Client: How does a binder grip a helical surface where exposed aromatic and other greasy side chains sit among lysines and arginines? My target is bacterial large ribosomal subunit protein uL29: MSKQEISRLRELSQQELLDERQEAKQELFNLKFQWMATRQLSNTARLRLLRQKVARINTLLRERELEGEEVNA
My starting nanobody is: QVQLVESGGGLVQAGGSLRLSCAASGRTSDIIMYGWFRQAPGKERDIVAAIDVSDGSTYYADSVKGRFTISRDNAKNTVYLQMNSLKPEDTAVYYCNAQIQPPGSDELFESWGQGTQVTVSS

Consultant: It has to cover the greasy groups while leaving the charges with partners or water. Every structure and binding effect here is a computed judgment of a modelled interface, with nothing measured. Numbering runs sequentially along each chain, not by an antibody scheme. Mutations are always in the binder, and each variant is compared with the template, the best design so far.

Client: Phenylalanine in place of Thr58 and proline in place of Leu108: stronger or weaker binding?

Consultant: Much weaker, by prediction. Thr58 in CDR2 only grazes target Phe29, but Leu108 in CDR3 rests against target Trp35, Thr44 and Leu47. The variant has no reliable placement. Proline may sacrifice that packing and distort the loop, though either mutation could be responsible.

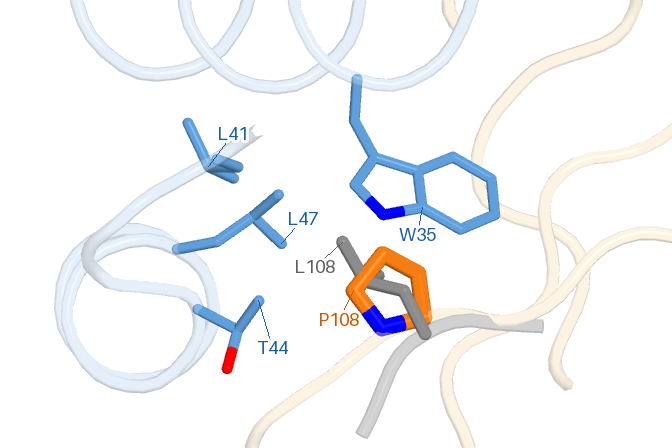
Proline in place of Leu108, overlaid on the template's pose near target Trp35, Leu41, Thr44 and Leu47, with the old side chain gray, the new orange and the target blue. Each close-up shows one of several predicted models, with close polar atoms joined by dashes; only those that persist from model to model count as bonds in the text.

Client: True or false: valine in place of Asn97 costs binding.

Consultant: True, the predicted loss is large. Asn97, at the base of CDR3, only brushes target Met36, and the variant's position is uncertain. So slight a contact doesn't explain the result.

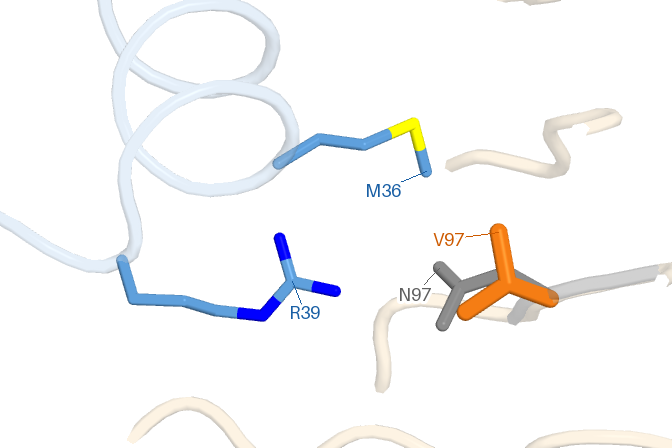
Valine in place of Asn97, overlaid on the template's pose near target Met36 and Arg39.

Client: Gain, loss or no change from methionine in place of Ser54?

Consultant: A predicted gain. Serine at this CDR2 position hardly reaches target Lys32, whereas methionine lies against target Lys25, Leu28 and Val54. Its long, flexible side chain plausibly covers greasy surface that serine leaves open, outweighing binder Gln101's lost packing against target Arg48. This becomes the template.

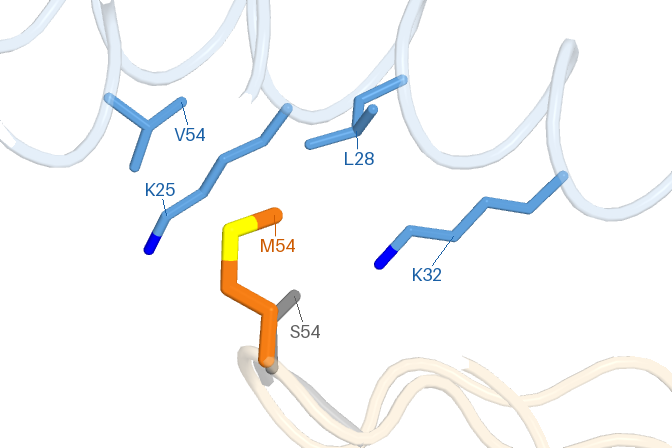
Methionine in place of Ser54, with target Lys25, Leu28, Lys32 and Val54.

Client: Would a variant with tryptophan in place of Ile32 and proline in place of Asp106 outcompete the template?

Consultant: No, it is predicted to lose badly, with no dependable pose. Ile32 in CDR1 touches target Lys32 and Leu47 and makes a backbone hydrogen bond to that lysine. Asp106 in CDR3 forms a salt bridge with target Arg48 and a backbone hydrogen bond to Thr44. Tryptophan may be too bulky, while proline has neither the charge nor a backbone NH.

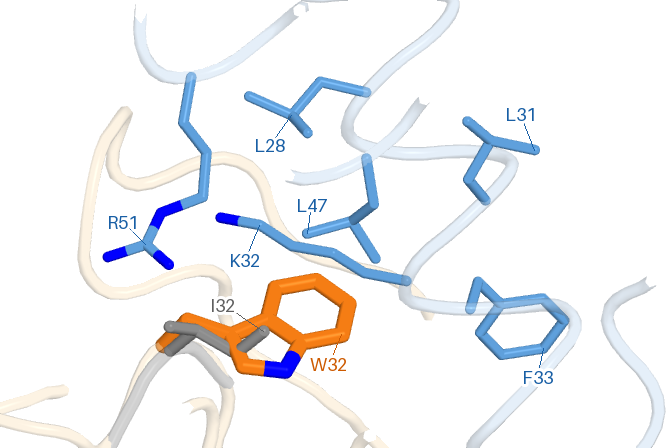
Tryptophan in place of Ile32, overlaid on the template's pose near target Leu28, Lys32, Leu47 and Arg51.

Client: With isoleucine in place of Ser57 and aspartate in place of Gln101, how well does it bind?

Consultant: Less well than before, the prediction says. Position 57 meets target Phe29 either way. In CDR3, Gln101's hydrogen bond to target Arg51 gives way to salt bridges with Arg48 and Arg51. However, binder Ile32 loses its backbone hydrogen bond, and Met54 leaves target Val54. The new charge pairs may not repay those losses.

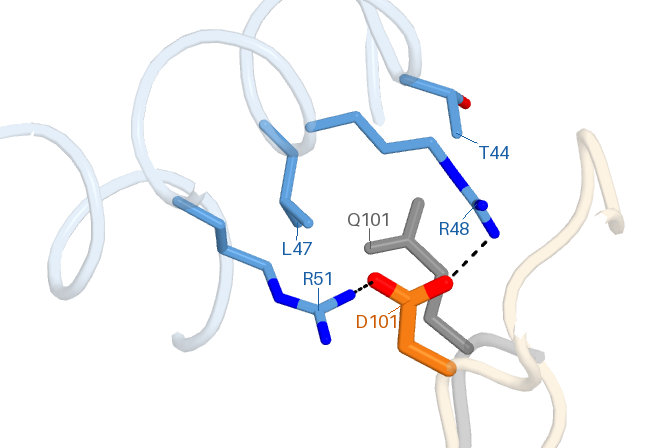
Aspartate in place of Gln101, with target Thr44, Leu47, Arg48 and Arg51.

Client: Stronger or weaker with glutamine in place of Asp106 and tryptophan in place of Glu110?

Consultant: Far weaker in the prediction, which cannot settle on a pose. Asp106 pairs with target Arg48, while Glu110 pairs with target Arg39 and lies against Trp35. Removing both CDR3 acids while adding bulk may be too much at this basic edge.

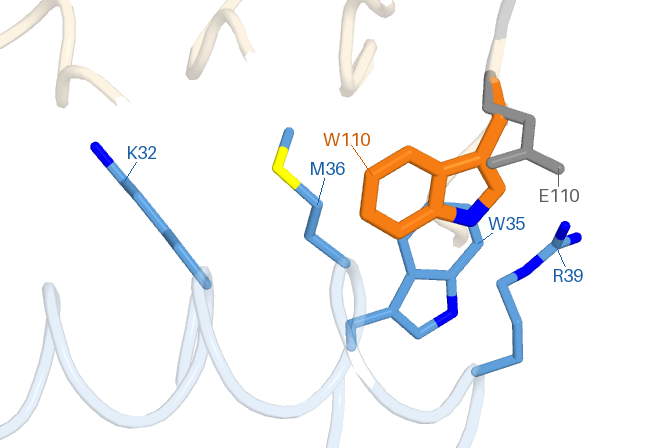
Tryptophan in place of Glu110, overlaid on the template's pose near target Lys32, Trp35, Met36 and Arg39.

Client: True or false: tryptophan in place of Tyr59 with arginine in place of Pro103 costs binding.

Consultant: False; predicted binding improves, and both mutations enter the template. Tryptophan in CDR2 keeps tyrosine's contact with target Phe33, which binder Ala50 now also meets, and binder Gln101 regains target Arg48. Neither residue at 103 consistently touches the target. The broader ring may cover Phe33 better, but an indirect effect of arginine remains possible.

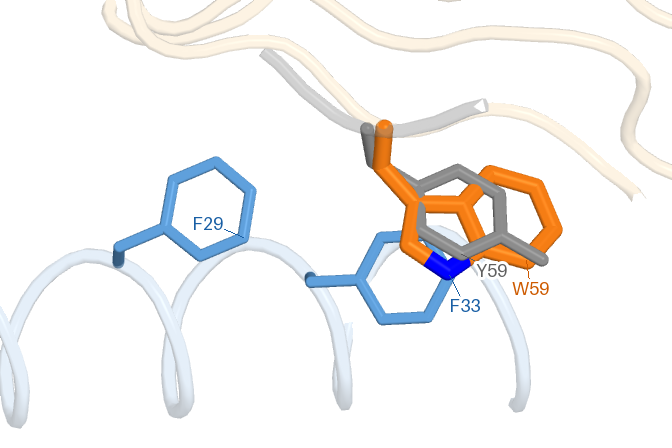
Tryptophan in place of Tyr59, with target Phe29 and Phe33.

Client: Gain, loss or no change from arginine in place of Met33 and valine in place of Ala50?

Consultant: A large predicted loss, with no trustworthy placement. Met33 in CDR1 nestles among target Phe29, Lys32, Phe33 and Met36, and Ala50 adjoins Phe33. Arginine would put positive charge into a greasy patch beside a lysine, and valine may crowd it.

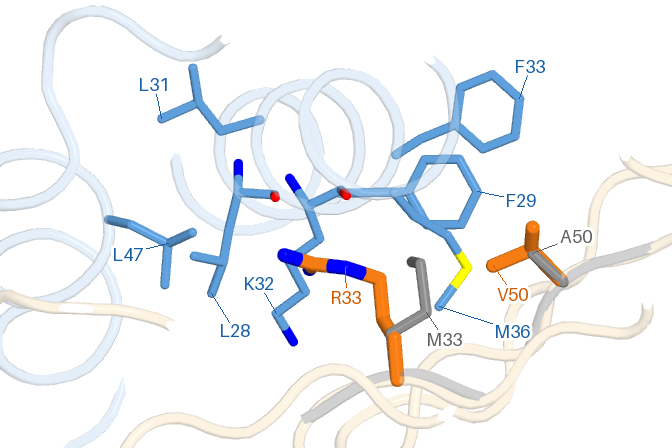
Arginine in place of Met33 and valine in place of Ala50, overlaid on the template's pose near target Phe29, Lys32, Phe33 and Met36.

Client: Would tyrosine in place of Asp55 with phenylalanine in place of Leu108 beat the template?

Consultant: No, it is expected to fall far behind. Asp55 in CDR2 skims target Lys25, whereas tyrosine packs against Lys25 and Val54. Phenylalanine keeps target Trp35 and Leu47 but loses Thr44. Binder Ile32 also loses its backbone hydrogen bond and its contact with target Leu47, suggesting that added bulk shifts the fit.

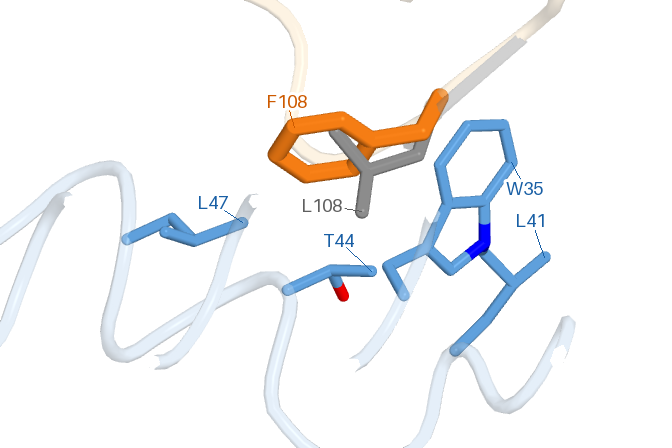
Phenylalanine in place of Leu108, with target Trp35, Leu41, Thr44 and Leu47.

Client: How well does it bind with arginine in place of Gly104?

Consultant: Probably much less well, as modelled, and the pose becomes uncertain. Gly104 in CDR3 sits just within reach of target Arg48. Another arginine could repel it, or the loop may need glycine's flexibility.

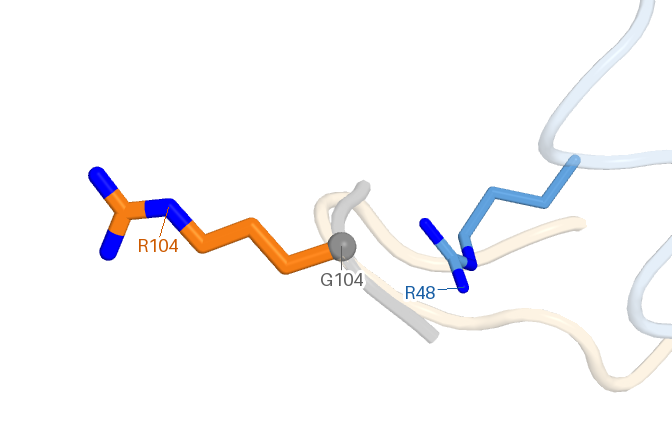
Arginine in place of Gly104, overlaid on the template's pose near target Arg48.

Client: Alanine in place of Gln99 and serine in place of Glu110: stronger or weaker?

Consultant: Stronger, by prediction, so both carry forward. Gln99 hydrogen-bonds to the backbone of target Lys32 and presses against Trp35; alanine only grazes Trp35 and Met36. Serine trades Glu110's salt bridge with target Arg39 for a hydrogen bond. Meanwhile, binder Asp106 gains packing against target Arg48, and Leu108 reaches target Leu41. Smaller side chains may let CDR3 settle closer, though neither mutation can be credited alone.

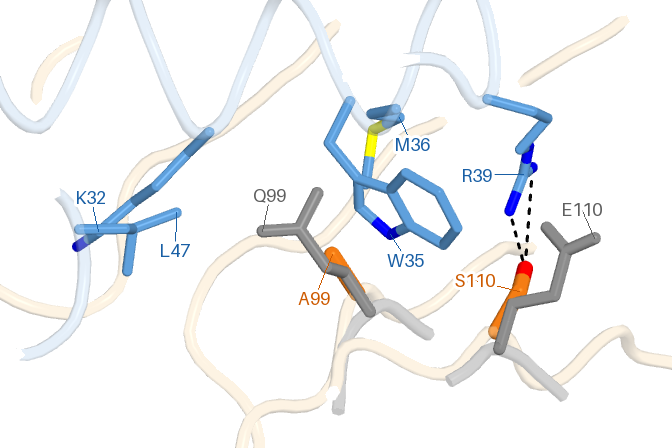
Alanine in place of Gln99 and serine in place of Glu110, with target Lys32, Trp35, Met36 and Arg39.

Client: True or false: aspartate in place of Gly35 with glutamate in place of Asp52 costs binding.

Consultant: True, heavily so in the prediction, which finds no convincing pose. Gly35 lies near target Met36, where a buried charge could be costly. Asp52 in CDR2 touches target Phe29 and forms a salt bridge with Lys32, an arrangement a longer acid might disturb.

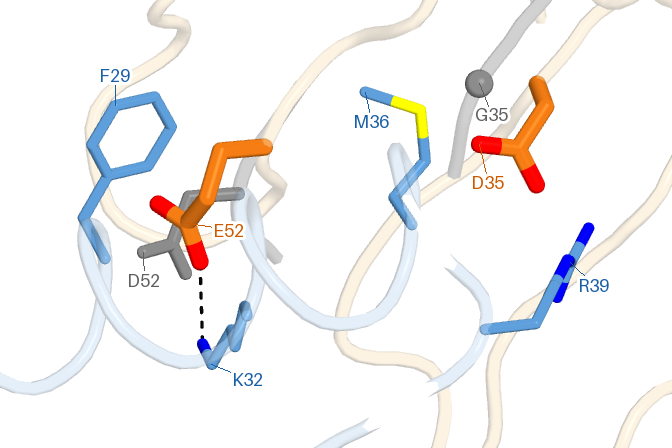
Aspartate in place of Gly35 and glutamate in place of Asp52, with target Phe29, Lys32, Met36 and Arg39.

Client: Gain, loss or no change from valine in place of Ile32 and proline in place of Gln101?

Consultant: A steep predicted loss. Valine touches target Lys32 and Trp35 but gives up Leu47, Arg51 and the backbone hydrogen bond. Gln101 hydrogen-bonds to target Thr44 and Arg51; proline merely skims Trp35 and Arg51. Binder Asp106 also loses its bond to Thr44, so this polar network appears to unravel.

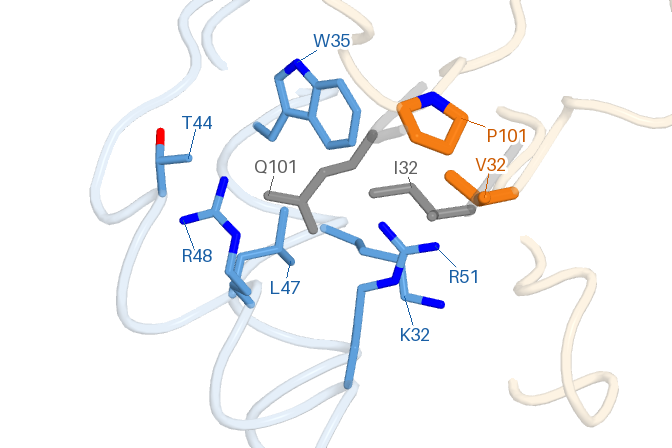
Valine in place of Ile32 and proline in place of Gln101, with target Lys32, Trp35, Thr44, Leu47, Arg48 and Arg51.

Client: Would glutamate in place of Asp52 with tyrosine in place of Trp59 outcompete the template?

Consultant: No, it is predicted to lose by a wide margin. Glutamate keeps the salt bridge with target Lys32, but binder Ile32 loses its backbone bond to that lysine. Trp59 spans target Phe29 and Phe33 in this template, whereas tyrosine reaches only Phe33. Both the acid's length and the ring's size may matter.

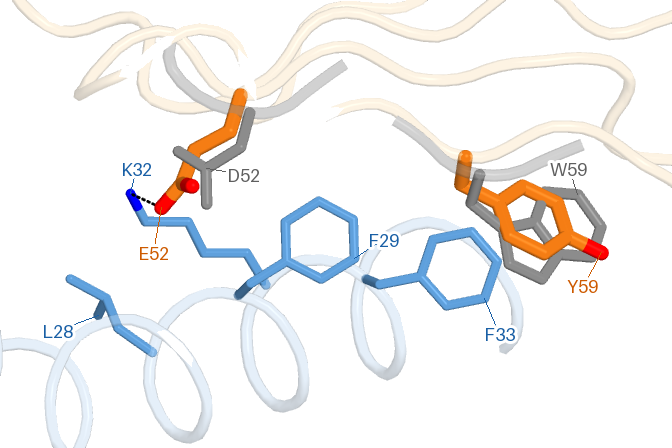
Glutamate in place of Asp52 and tyrosine in place of Trp59, with target Leu28, Phe29, Lys32 and Phe33.

Client: After leucine in place of Met33 and isoleucine in place of Met54, how well does it bind?

Consultant: Predicted binding is weaker. Leucine loses target Phe33, and isoleucine keeps target Lys25 but loses Leu28 and Val54. These branched side chains seem to lack methionine's reach.

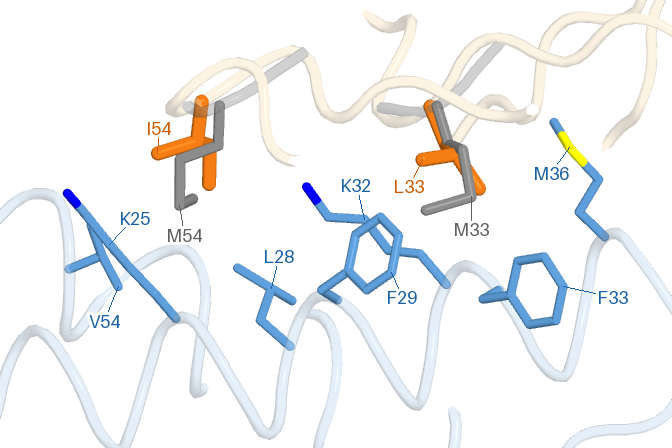
Leucine in place of Met33 and isoleucine in place of Met54, with target Lys25, Leu28, Phe33 and Val54.

Client: Stronger or weaker with tyrosine in place of Phe109?

Consultant: Neither; the predictions are about equal, and the template stays. Either ring at this CDR3 position only brushes target Trp35, so the hydroxyl apparently adds little.

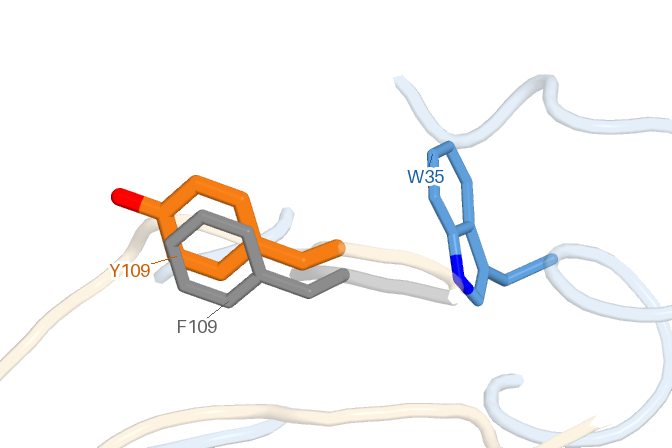
Tyrosine in place of Phe109, with target Trp35.

Client: Which design comes out best?

Consultant: The one carrying Met54, Trp59, Ala99, Arg103 and Ser110, predicted to bind far better than the start, with a confidently modelled interface: QVQLVESGGGLVQAGGSLRLSCAASGRTSDIIMYGWFRQAPGKERDIVAAIDVMDGSTWYADSVKGRFTISRDNAKNTVYLQMNSLKPEDTAVYYCNAAIQPRGSDELFSSWGQGTQVTVSS

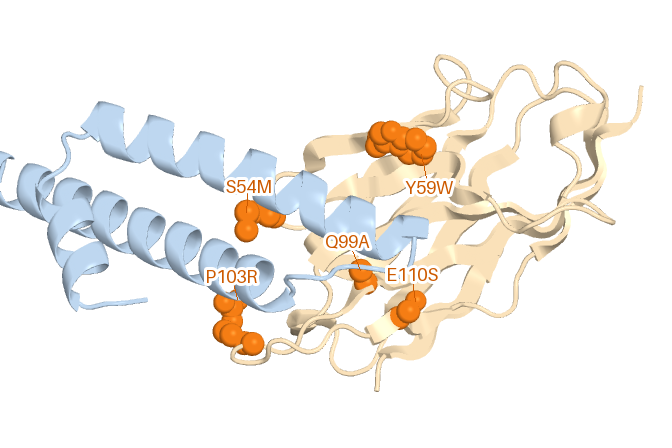
The final complex, with the target pale blue, the binder pale orange and side chains that differ from the start as orange spheres.

Client: What does this target want from a binder?

Consultant: The predictions favor hydrophobic cover for target Phe29, Phe33 and Met36, supplied by the binder's flexible Met33, broad Trp59 and framework Phe37 and Ile47. They also favor a long side chain at binder position 54 reaching target Leu28 and Val54, with aliphatic Ile32 and Leu108 against target Leu47.

Around that core, they favor short acids, Asp52 for target Lys32 and Asp106 for target Arg48, along with neutral Gln101 bonding to target Arg51 and small residues at binder positions 99 and 110.

They disfavor charge in the greasy patch, arginine at binder position 104, valine at 97, extra bulk at 32 or 108, and proline at CDR3's contact positions. Most of these lessons rest on paired mutations, so individual assignments remain inferences.